Antibody designs against a DUF2642 domain-containing protein

The target is a DUF2642 domain-containing protein from Aneurinibacillus sp. Ricciae_BoGa-3.

Target sequence (residues named without a prefix): MYYPMFFYASPVSNQVGYAREQTPKTPFMDHLTTQIGNVIFVATPIGVIKGTLEAIFSDSILVKSNAAPYHIRLEQIIYFTY

Starting Fv, the first incumbent (heavy chain H: and light chain L:, each numbered sequentially): VH: QVQLQESGPGLVKPSETLSLTCTVSGGVKISSILGLGWIRQPPGKGLEWIGSIVLGRYTTYNPSLKSRVTISVDTSKNQFSLKMNSMTAADTAVYYCARLLFDEPTDDNPIGTLYFDYWGQGTLVTVSS VL: QSALTQPPSVSGAPGQRVAISCTGSSANIGAGADVHWYQQLPRTAPKLLIYGRTKRPSGVPDRFSGSQSGTSASLVITGLQPEDEADYFCQSVDYSLAAVVFGTGTKVTVL

Predicted structure:
Amino acid sequence: MYYPMFFYASPVSNQVGYAREQTPKTPFMDHLTTQIGNVIFVATPIGVIKGTLEAIFSDSILVKSNAAPYHIRLEQIIYFTY
Amino acid sequence: QVQLQESGPGLVKPSETLSLTCTVSGGVKISSILGLGWIRQPPGKGLEWIGSIVLGRYTTYNPSLKSRVTISVDTSKNQFSLKMNSMTAADTAVYYCARLLFDEPTDDNPIGTLYFDYWGQGTLVTVSS
Amino acid sequence: QSALTQPPSVSGAPGQRVAISCTGSSANIGAGADVHWYQQLPRTAPKLLIYGRTKRPSGVPDRFSGSQSGTSASLVITGLQPEDEADYFCQSVDYSLAAVVFGTGTKVTVL
């Protein structure tokens, strides 16, 4: 079962701090890429999501947990930890 | 221990802008806290979230209020601010600021949502013609 | 859409057990968002009582417990004391609104 993500289901606004829409050269995106396949914690303005970083797309990431896959828009990522 | 104190006018005329501050004290710098929320409570009624700011930058607002609310921070004064335009009698309430934390997600609970662990005393704002 | 639903009031005699429900939807509690609880004594600010569904901050007695399942959460007070007479609010996050949501509030009366 797929749960709607806070930021995945609200595409009409893109203005909260981009983590990625820039080039792959940003330090943030470089560090995030090193975590593909690992468990990460992704902070958003209303909470933290734990899961395995499965993929990085141009405007989002796929984080998969035991509960569901989460598509998190880069613009909604405040930080991640691992 | 963090301490929070709301301050601002107790009386606002209809259509004017409310401006409140939340002063952080108790030996705590604003840069060391994750975030802050503004919550209000009309007399005898429940709690309504107005909005929050995380890391002094990432704001999220109640959709019903978003068009007239701005939350900001002034690190030099160790203060958060709330501005709310176009006040009406329905905005009469006690206004609280509260420190925001994220709960830790787990495998069973993969989404740790925000909560408010310390609250200011609140300040009553009356909107009167 | 707004608030989580709580009963307006519950009552019990000293020493008894009371339970307060907090009912949401698939957009909040049902999507796995944690429920937190606040106690508000008369004419005071709310105080964190339970966070992360079940956790008690330091200083909160163990007669307060929380649980969460499906689209609902519950706060249970065992061994009810006169000082527990207060308003109680649940709080979560709603993903369809992208918002923090509070419950409608429950007044606990100690008989």
């Amino acid at each position: 079962m797929y749960y709607p993500m806070f930021f995945y289901a609200s595409p009409v606004s893109n203005q909260v701090g981009y983590a990625r829409e820039q080039t792959p050269k940003t330090p943030f995106m470089d560090h995030l890429t090193t975590q593909i396949g690992n468990v990460i914690f992704v902070a958003t303005p209303i909470g933290v999501i734990k899961g395995t970083l499965e993929a990085i797309f141009s405007d989002s990431i796929l984080v998969k947990s035991n509960a569901a896959p989460y598509h998190i828009r880069l613009e909604q990522i405040i930080y991640f930890t691992y | 221990q963090v301490q929070l104190q709301e301050s601002g006018p107790g009386l606002v005329k209809p259509s004017e802008t409310l401006s409140l501050t939340c002063t952080v004290s108790g030996g705590v710098k604003i840069s060391s806290i994750l975030g802050l929320g503004w919550i209000r409570q009309p007399p005898g009624k429940g709690l309504e979230w107005i909005g929050s700011i995380v890391l002094g930058r990432y704001t999220t607002y109640n959709p019903s209020l978003k068009s007239r609310v701005t939350i900001s921070v002034d690190t030099s004064k160790n203060q958060f601010s709330l501005k709310m335009n176009s006040m009406t009698a329905a905005d009469t309430a006690v206004y609280y600021c509260a420190r925001l934390l994220f709960d830790e997600p787990t495998d069973d609970n993969p989404i740790g949502t925000l909560y408010f662990d310390y609250w200011g005393q609140g300040t009553l704002v009356t909107v009167s013609s | 859409q707004s608030a989580l639903t709580q009963p307006p009031s519950v009552s019990g005699a000293p020493g008894q057990r009371v339970a307060i429900s907090c009912t949401g939807s698939s957009a909040n509690i049902g999507a796995g968002a944690d429920v937190h609880w606040y106690q508000q004594l008369p004419r005071t600010a709310p105080k964190l009582l339970i966070y992360g569904r079940t956790k008690r901050p330091s200083g909160v007695p163990d007669r307060f417990s929380g649980s969460q399942s499906g689209t609902s959460a519950s706060l249970v007070i065992t061994g009810l004391q006169p000082e527990d007479e207060a308003d109680y609010f649940c709080q979560s996050v709603d993903y369809s609104l992208a918002a923090v949501v509070f419950g409608t509030g429950t007044k606990v009366t100690v008989l």

All structures and outcomes here are a structural model's predictions, unverified by experiment.

1. H:Leu55 rests against the target's Ile78 and Tyr79, and H:Asp107 forms a salt bridge with Lys50. How does mutating H:leucine 55 to phenylalanine and H:aspartate 107 to lysine change binding? It sharply erodes predicted binding. The model cannot place the binder reliably. Two facing lysines plausibly repel, though the bulkier ring may also contribute.

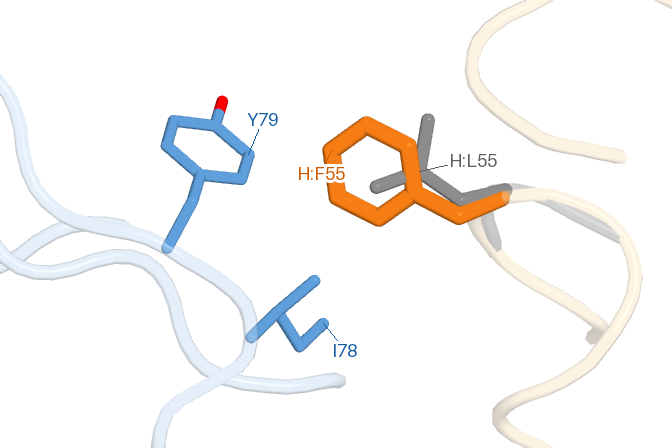
H:Leu55 to phenylalanine, overlaid on the earlier pose near Ile78 and Tyr79, with the old side chain gray, the new one orange and target residues blue. Each close-up shows one of several predicted models, with close polar atoms joined by dashes; a bond that most other predictions lack is treated as absent in the text.

2. H:Gly112 makes a backbone hydrogen bond with Val48, while L:Gly30 has no lasting contact. Would mutating H:glycine 112 to proline and L:glycine 30 to threonine help or hurt? Hurt badly, the model predicts. No dependable pose emerges. Proline lacks an amide hydrogen and constrains the backbone, so it probably disrupts the pairing with the target's strand.

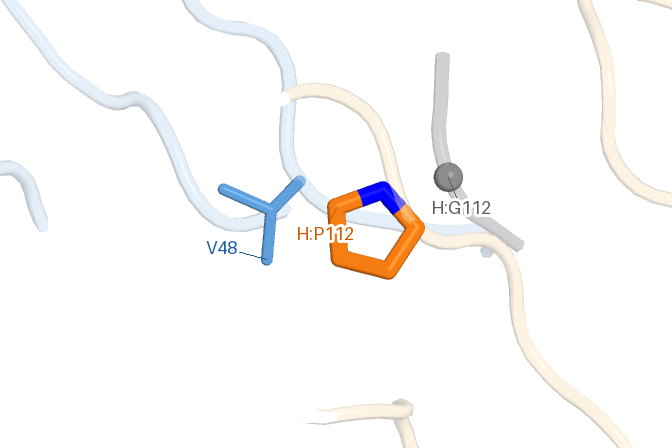
H:Gly112 to proline, beside Val48.

3. H:Asp107 pairs with Lys50, and H:Thr113 grazes Ile46 and Gly47. After mutating H:aspartate 107 to glutamate and H:threonine 113 to valine, how does the design compare with the incumbent? It is predicted to bind comparably, and the incumbent stays. H:Glu107 only brushes Lys50 and Asn66, while H:Val113 keeps the same faint contacts. Elsewhere, H:Thr60 gains Pro45 and H:Pro110 gains Tyr70, but H:Leu55 loses Ile78 and H:Phe102 loses Pro45. The salt bridge appears dispensable, at least with the negative charge retained.

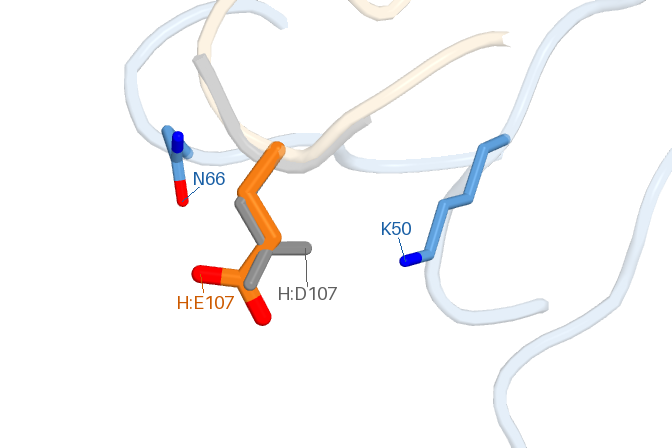
H:Asp107 to glutamate, near Lys50 and Asn66.

4. H:Tyr58 lies against Ile78, and H:Asp107 still pairs with Lys50. What does mutating H:tyrosine 58 to leucine and H:aspartate 107 to serine do? It greatly weakens predicted binding. The binder's placement becomes uncertain. Losing the ring, the charge or both could be responsible.

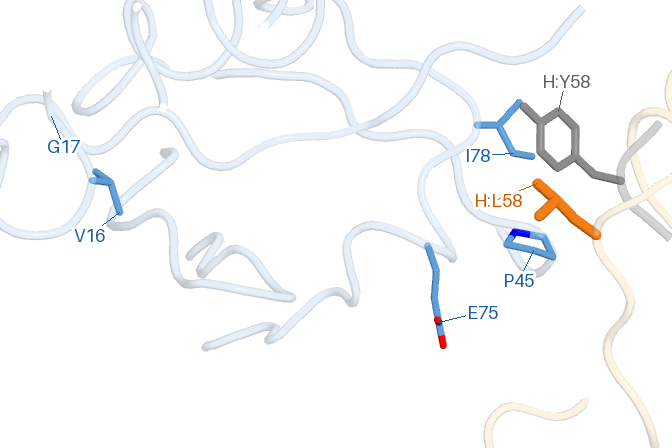
H:Tyr58 to leucine, with Pro45, Glu75 and Ile78 among the residues drawn.

5. L:Gly30 has no regular target partner, and L:Tyr95 touches Phe6 and Ile46. Would mutating L:glycine 30 to alanine and L:tyrosine 95 to phenylalanine help or hurt? Help, by prediction, and this design becomes the incumbent. L:Phe95 keeps both partners, L:Ala30 finds none, and a shifted pose brings H:Thr60 against Pro45. Shedding a hydroxyl may suit these nonpolar neighbors, or alanine may steady its loop.

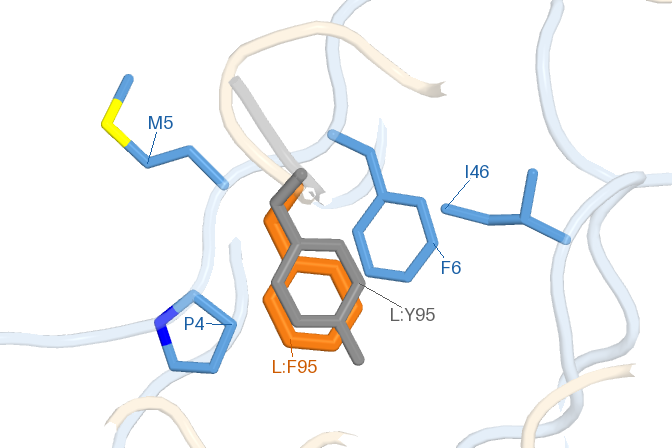
L:Tyr95 to phenylalanine, near Phe6 and Ile46.

6. H:Phe102 covers Pro45, Ile46, Gly47 and Val48, while H:Leu114 both contacts Ile46 and hydrogen-bonds to it through the backbone. After mutating H:phenylalanine 102 to arginine and H:leucine 114 to proline, how does the design compare? It is expected to bind worse than the incumbent. In an altered pose, H:Arg102 bonds to the Thr44 backbone but leaves Pro45 and Ile46. H:Pro114 touches Ile46 without the hydrogen bond, and H:Val54 loses Ile78. The new polar contact seemingly cannot repay these losses.

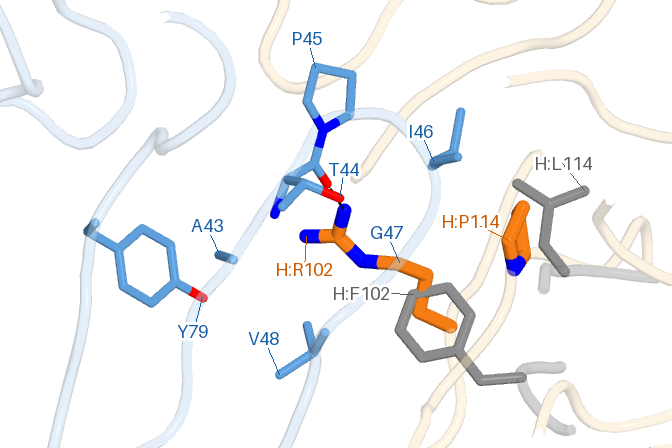
H:Phe102 to arginine and H:Leu114 to proline, around Thr44 through Val48.

7. H:Leu55 now leans on Tyr79, and L:Ser26 makes no consistent contact. How does mutating H:leucine 55 to tyrosine and L:serine 26 to glycine affect binding? It lowers predicted binding. H:Tyr55 touches Ile78 and Tyr79 and hydrogen-bonds to the latter, and the L:Ala31 backbone bonds to Tyr70, but H:Val54 loses Ile78. These contacts do not readily explain the decline.

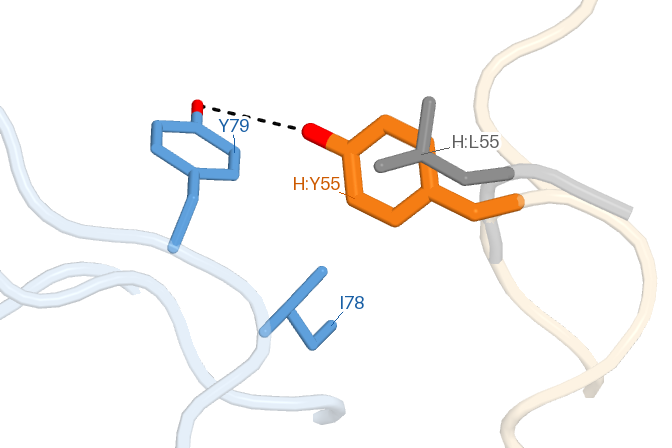
H:Leu55 to tyrosine, beside Ile78 and Tyr79.

8. H:Thr106 skims Lys50, and L:Phe95 sits against Phe6 and Ile46. Would mutating H:threonine 106 to proline and L:phenylalanine 95 to arginine help or hurt? Hurt severely, according to the model. It finds no convincing arrangement. Arginine may be ill suited to these hydrophobic neighbors, or proline may distort CDR-H3.

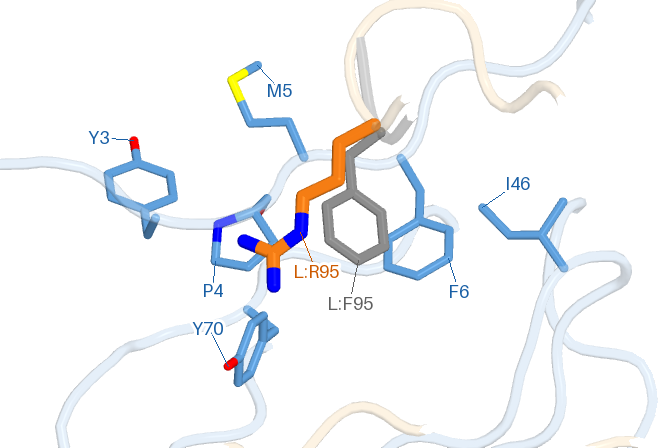
L:Phe95 to arginine, overlaid on the earlier pose near Phe6, Ile46 and Tyr70.

9. H:Thr59 has no steady partner, whereas H:Ile111 nestles against Ile49 and Tyr70. After mutating H:threonine 59 to phenylalanine and H:isoleucine 111 to serine, how does the design compare? Its predicted binding is weaker than the incumbent's. H:Phe59 stays unengaged, and H:Ser111 merely grazes Val48 and Ile49. As the pose moves, L:Phe95 reaches Ile49 and Tyr70 and L:Ala31 bonds to Tyr70, while H:Leu55 leaves Tyr79. Serine is probably too small and polar to replace isoleucine here.

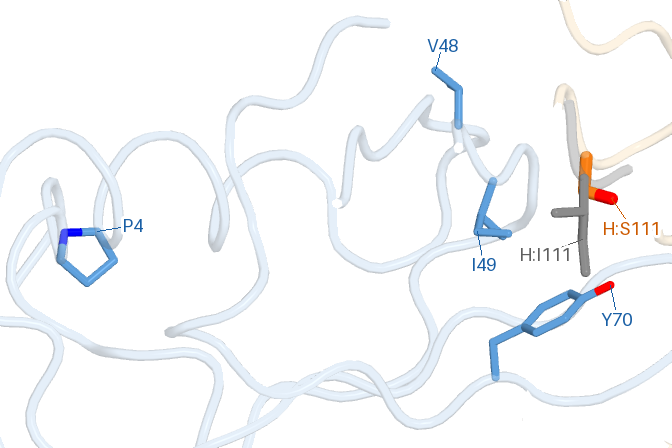
H:Ile111 to serine, near Val48, Ile49 and Tyr70.

10. H:Asp108 brushes Asn66, and H:Gly112 pairs with the Val48 backbone. How does mutating H:aspartate 108 to asparagine and H:glycine 112 to aspartate change binding? Predicted binding falls steeply. No reliable pose remains. The close backbone approach at Val48 may leave no room for a side chain, especially a charged one.

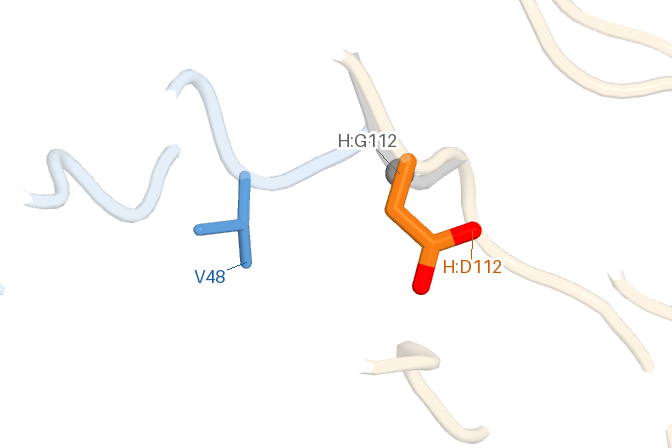
H:Gly112 to aspartate, beside Val48.

11. H:Leu114 meets Ile46 through both packing and a backbone bond, and L:Phe95 touches Phe6 and Ile46. Would mutating H:leucine 114 to alanine and L:phenylalanine 95 to alanine help or hurt? Help, the model suggests, making this the new incumbent. H:Ala114 preserves both interactions, while L:Ala95 only skims Ile46. The binder resettles, with H:Pro110 against Ala67 and Tyr70 and the L:Ala31 backbone bonded to Tyr70. Less bulk around Ile46 may permit a closer fit, and the ring on Phe6 seems unnecessary.

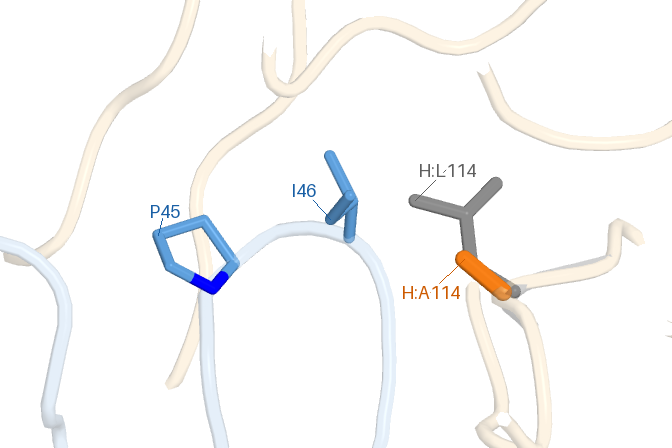
H:Leu114 to alanine, beside Pro45 and Ile46.

12. H:Ile111 contacts Ile49 and Tyr70, next to the bond between H:Gly112 and Val48. After mutating H:isoleucine 111 to proline and H:glycine 112 to serine, how does the design compare? It is predicted to bind far worse than the incumbent. Its position is unresolved. Either mutation could upset the strand pairing, though every replacement of this glycine so far has accompanied a large drop.

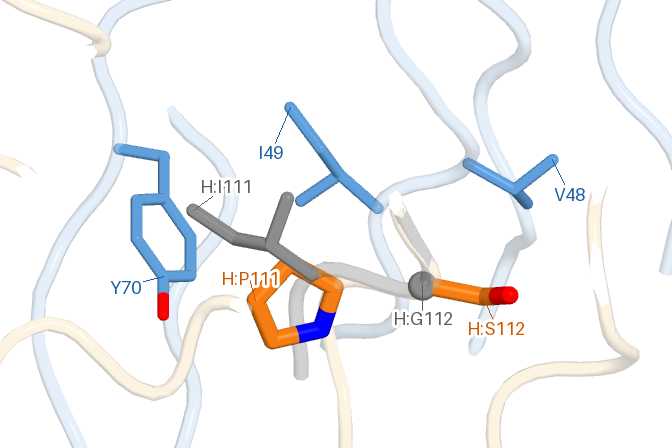
H:Ile111 to proline and H:Gly112 to serine, overlaid on the earlier pose near Val48, Ile49 and Tyr70.

13. L:Val93 presses against Ile46, which L:Asp94 only grazes. What does mutating L:valine 93 to lysine and L:aspartate 94 to asparagine do? It strongly erodes computed binding. The model settles on no credible pose. A long, charged side chain beside Ile46 is the likelier cause, although the lost aspartate could matter.

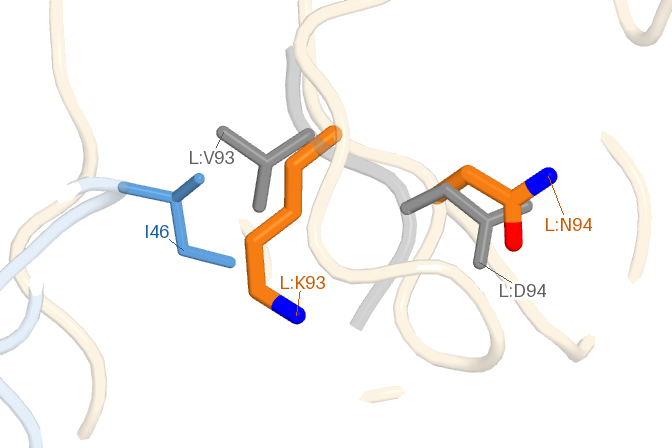
L:Val93 to lysine and L:Asp94 to asparagine, overlaid on the earlier pose near Ile46.

14. H:Phe102 spans Pro45 through Val48, and L:Leu97 has no persistent contact. Would mutating H:phenylalanine 102 to arginine and L:leucine 97 to aspartate help or hurt? Hurt considerably, by prediction. H:Arg102 hydrogen-bonds to Tyr79 but keeps only Val48 of the old partners, and L:Asp97 stays unengaged. Uncovering this nonpolar stretch probably accounts for much of the loss.

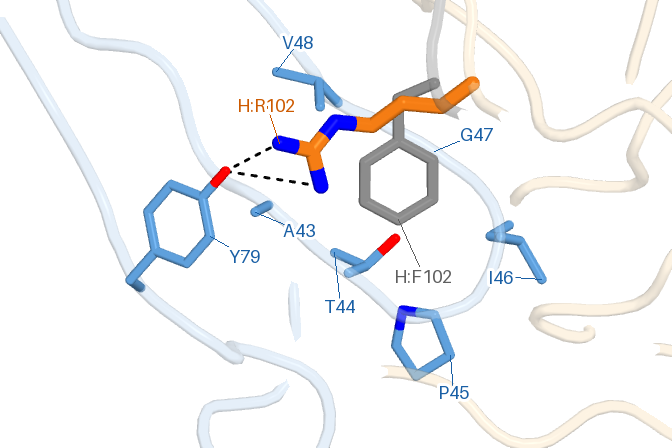
H:Phe102 to arginine, near Pro45 through Val48 and Tyr79.

15. H:Thr60 touches Pro45, and L:Ala98 just reaches Ile46 and Gln76. After mutating H:threonine 60 to valine and L:alanine 98 to phenylalanine, how does the design compare? It is predicted to bind better than the incumbent and replaces it. In a shifted pose, H:Val60 contacts Pro45 and Ile46, while L:Phe98 lies across Thr44, Pro45, Ile46 and Gln76. Together they likely bury more of this hydrophobic loop, though neither can be credited alone.

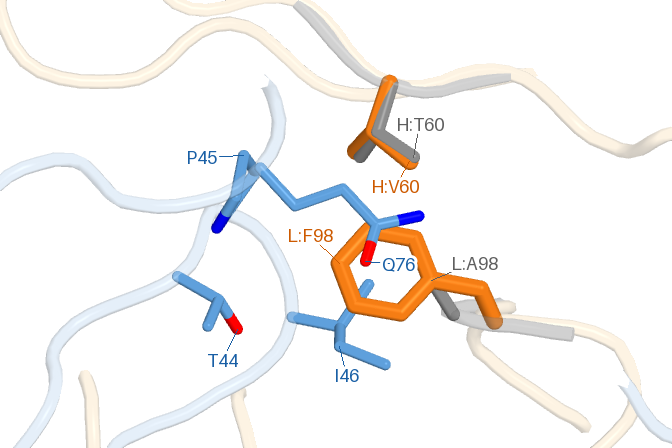
L:Ala98 to phenylalanine and H:Thr60 to valine, with the old binder overlaid on the new pose near Thr44, Pro45, Ile46 and Gln76.

16. H:Phe102 still covers Pro45 through Val48, and H:Ala114 touches Ile46 and bonds to its backbone. How does mutating H:phenylalanine 102 to arginine and H:alanine 114 to proline change binding? It greatly reduces predicted binding. H:Arg102 holds Gly47 and Val48 and bonds to Tyr79, but gives up Pro45 and Ile46. H:Pro114 keeps the packing without the backbone bond. Both losses probably loosen the grip on Ile46.

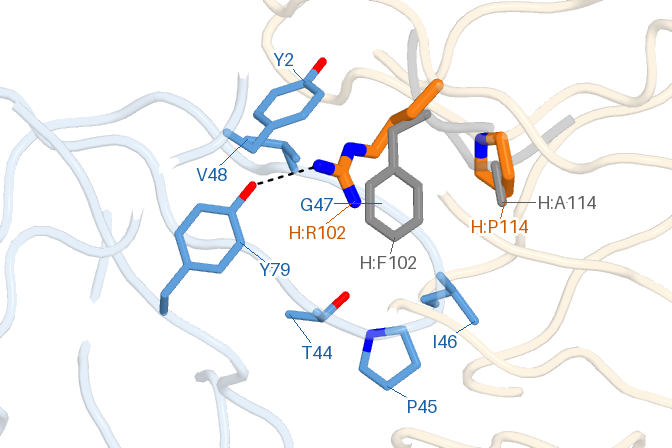
H:Phe102 to arginine and H:Ala114 to proline, near Pro45 through Val48 and Tyr79.

The best design overall is design 15, which carries H:Val60, H:Ala114, L:Ala30, L:Ala95 and L:Phe98. It is predicted to bind far better than the start, with moderate confidence in the interface.

Its sequence: VH: QVQLQESGPGLVKPSETLSLTCTVSGGVKISSILGLGWIRQPPGKGLEWIGSIVLGRYTVYNPSLKSRVTISVDTSKNQFSLKMNSMTAADTAVYYCARLLFDEPTDDNPIGTAYFDYWGQGTLVTVSS VL: QSALTQPPSVSGAPGQRVAISCTGSSANIAAGADVHWYQQLPRTAPKLLIYGRTKRPSGVPDRFSGSQSGTSASLVITGLQPEDEADYFCQSVDASLFAVVFGTGTKVTVL

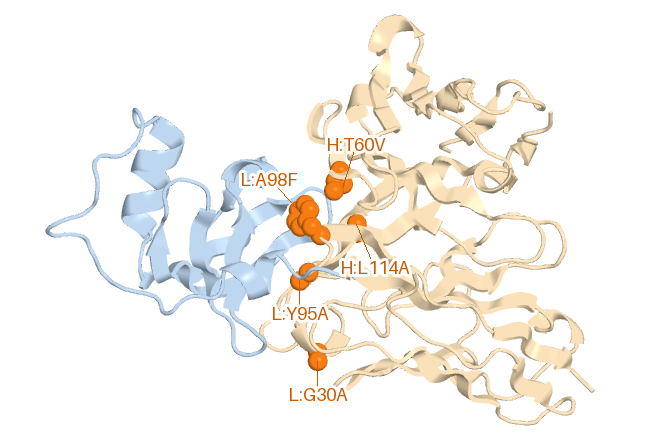
The final complex, with the target pale blue, the binder pale orange and side chains that differ from the start as orange spheres.

What does this target want from a binder? The predictions favor nonpolar cover around its Pro45 and Ile46, supplied by H:Phe102, H:Val60, L:Val93 and L:Phe98, with small side chains at H:114 and L:95. They also favor a CDR-H3 that pairs through its backbone, joining H:Pro110 to Lys50, H:Gly112 to Val48 and H:Ala114 to Ile46. Around that core, they support hydrophobic H:Ile111 against Ile49 and Tyr70, H:Val54 and H:Tyr58 against Ile78, H:Pro105 against Phe41, and an acidic residue at H:107 near Lys50.

Since the mutations came in pairs, individual effects remain inferences. Still, the predictions argue against replacing H:Gly112, putting proline at H:114, adding aromatic bulk at H:55, or placing a positive charge beside Lys50 or the nonpolar patch around Ile46.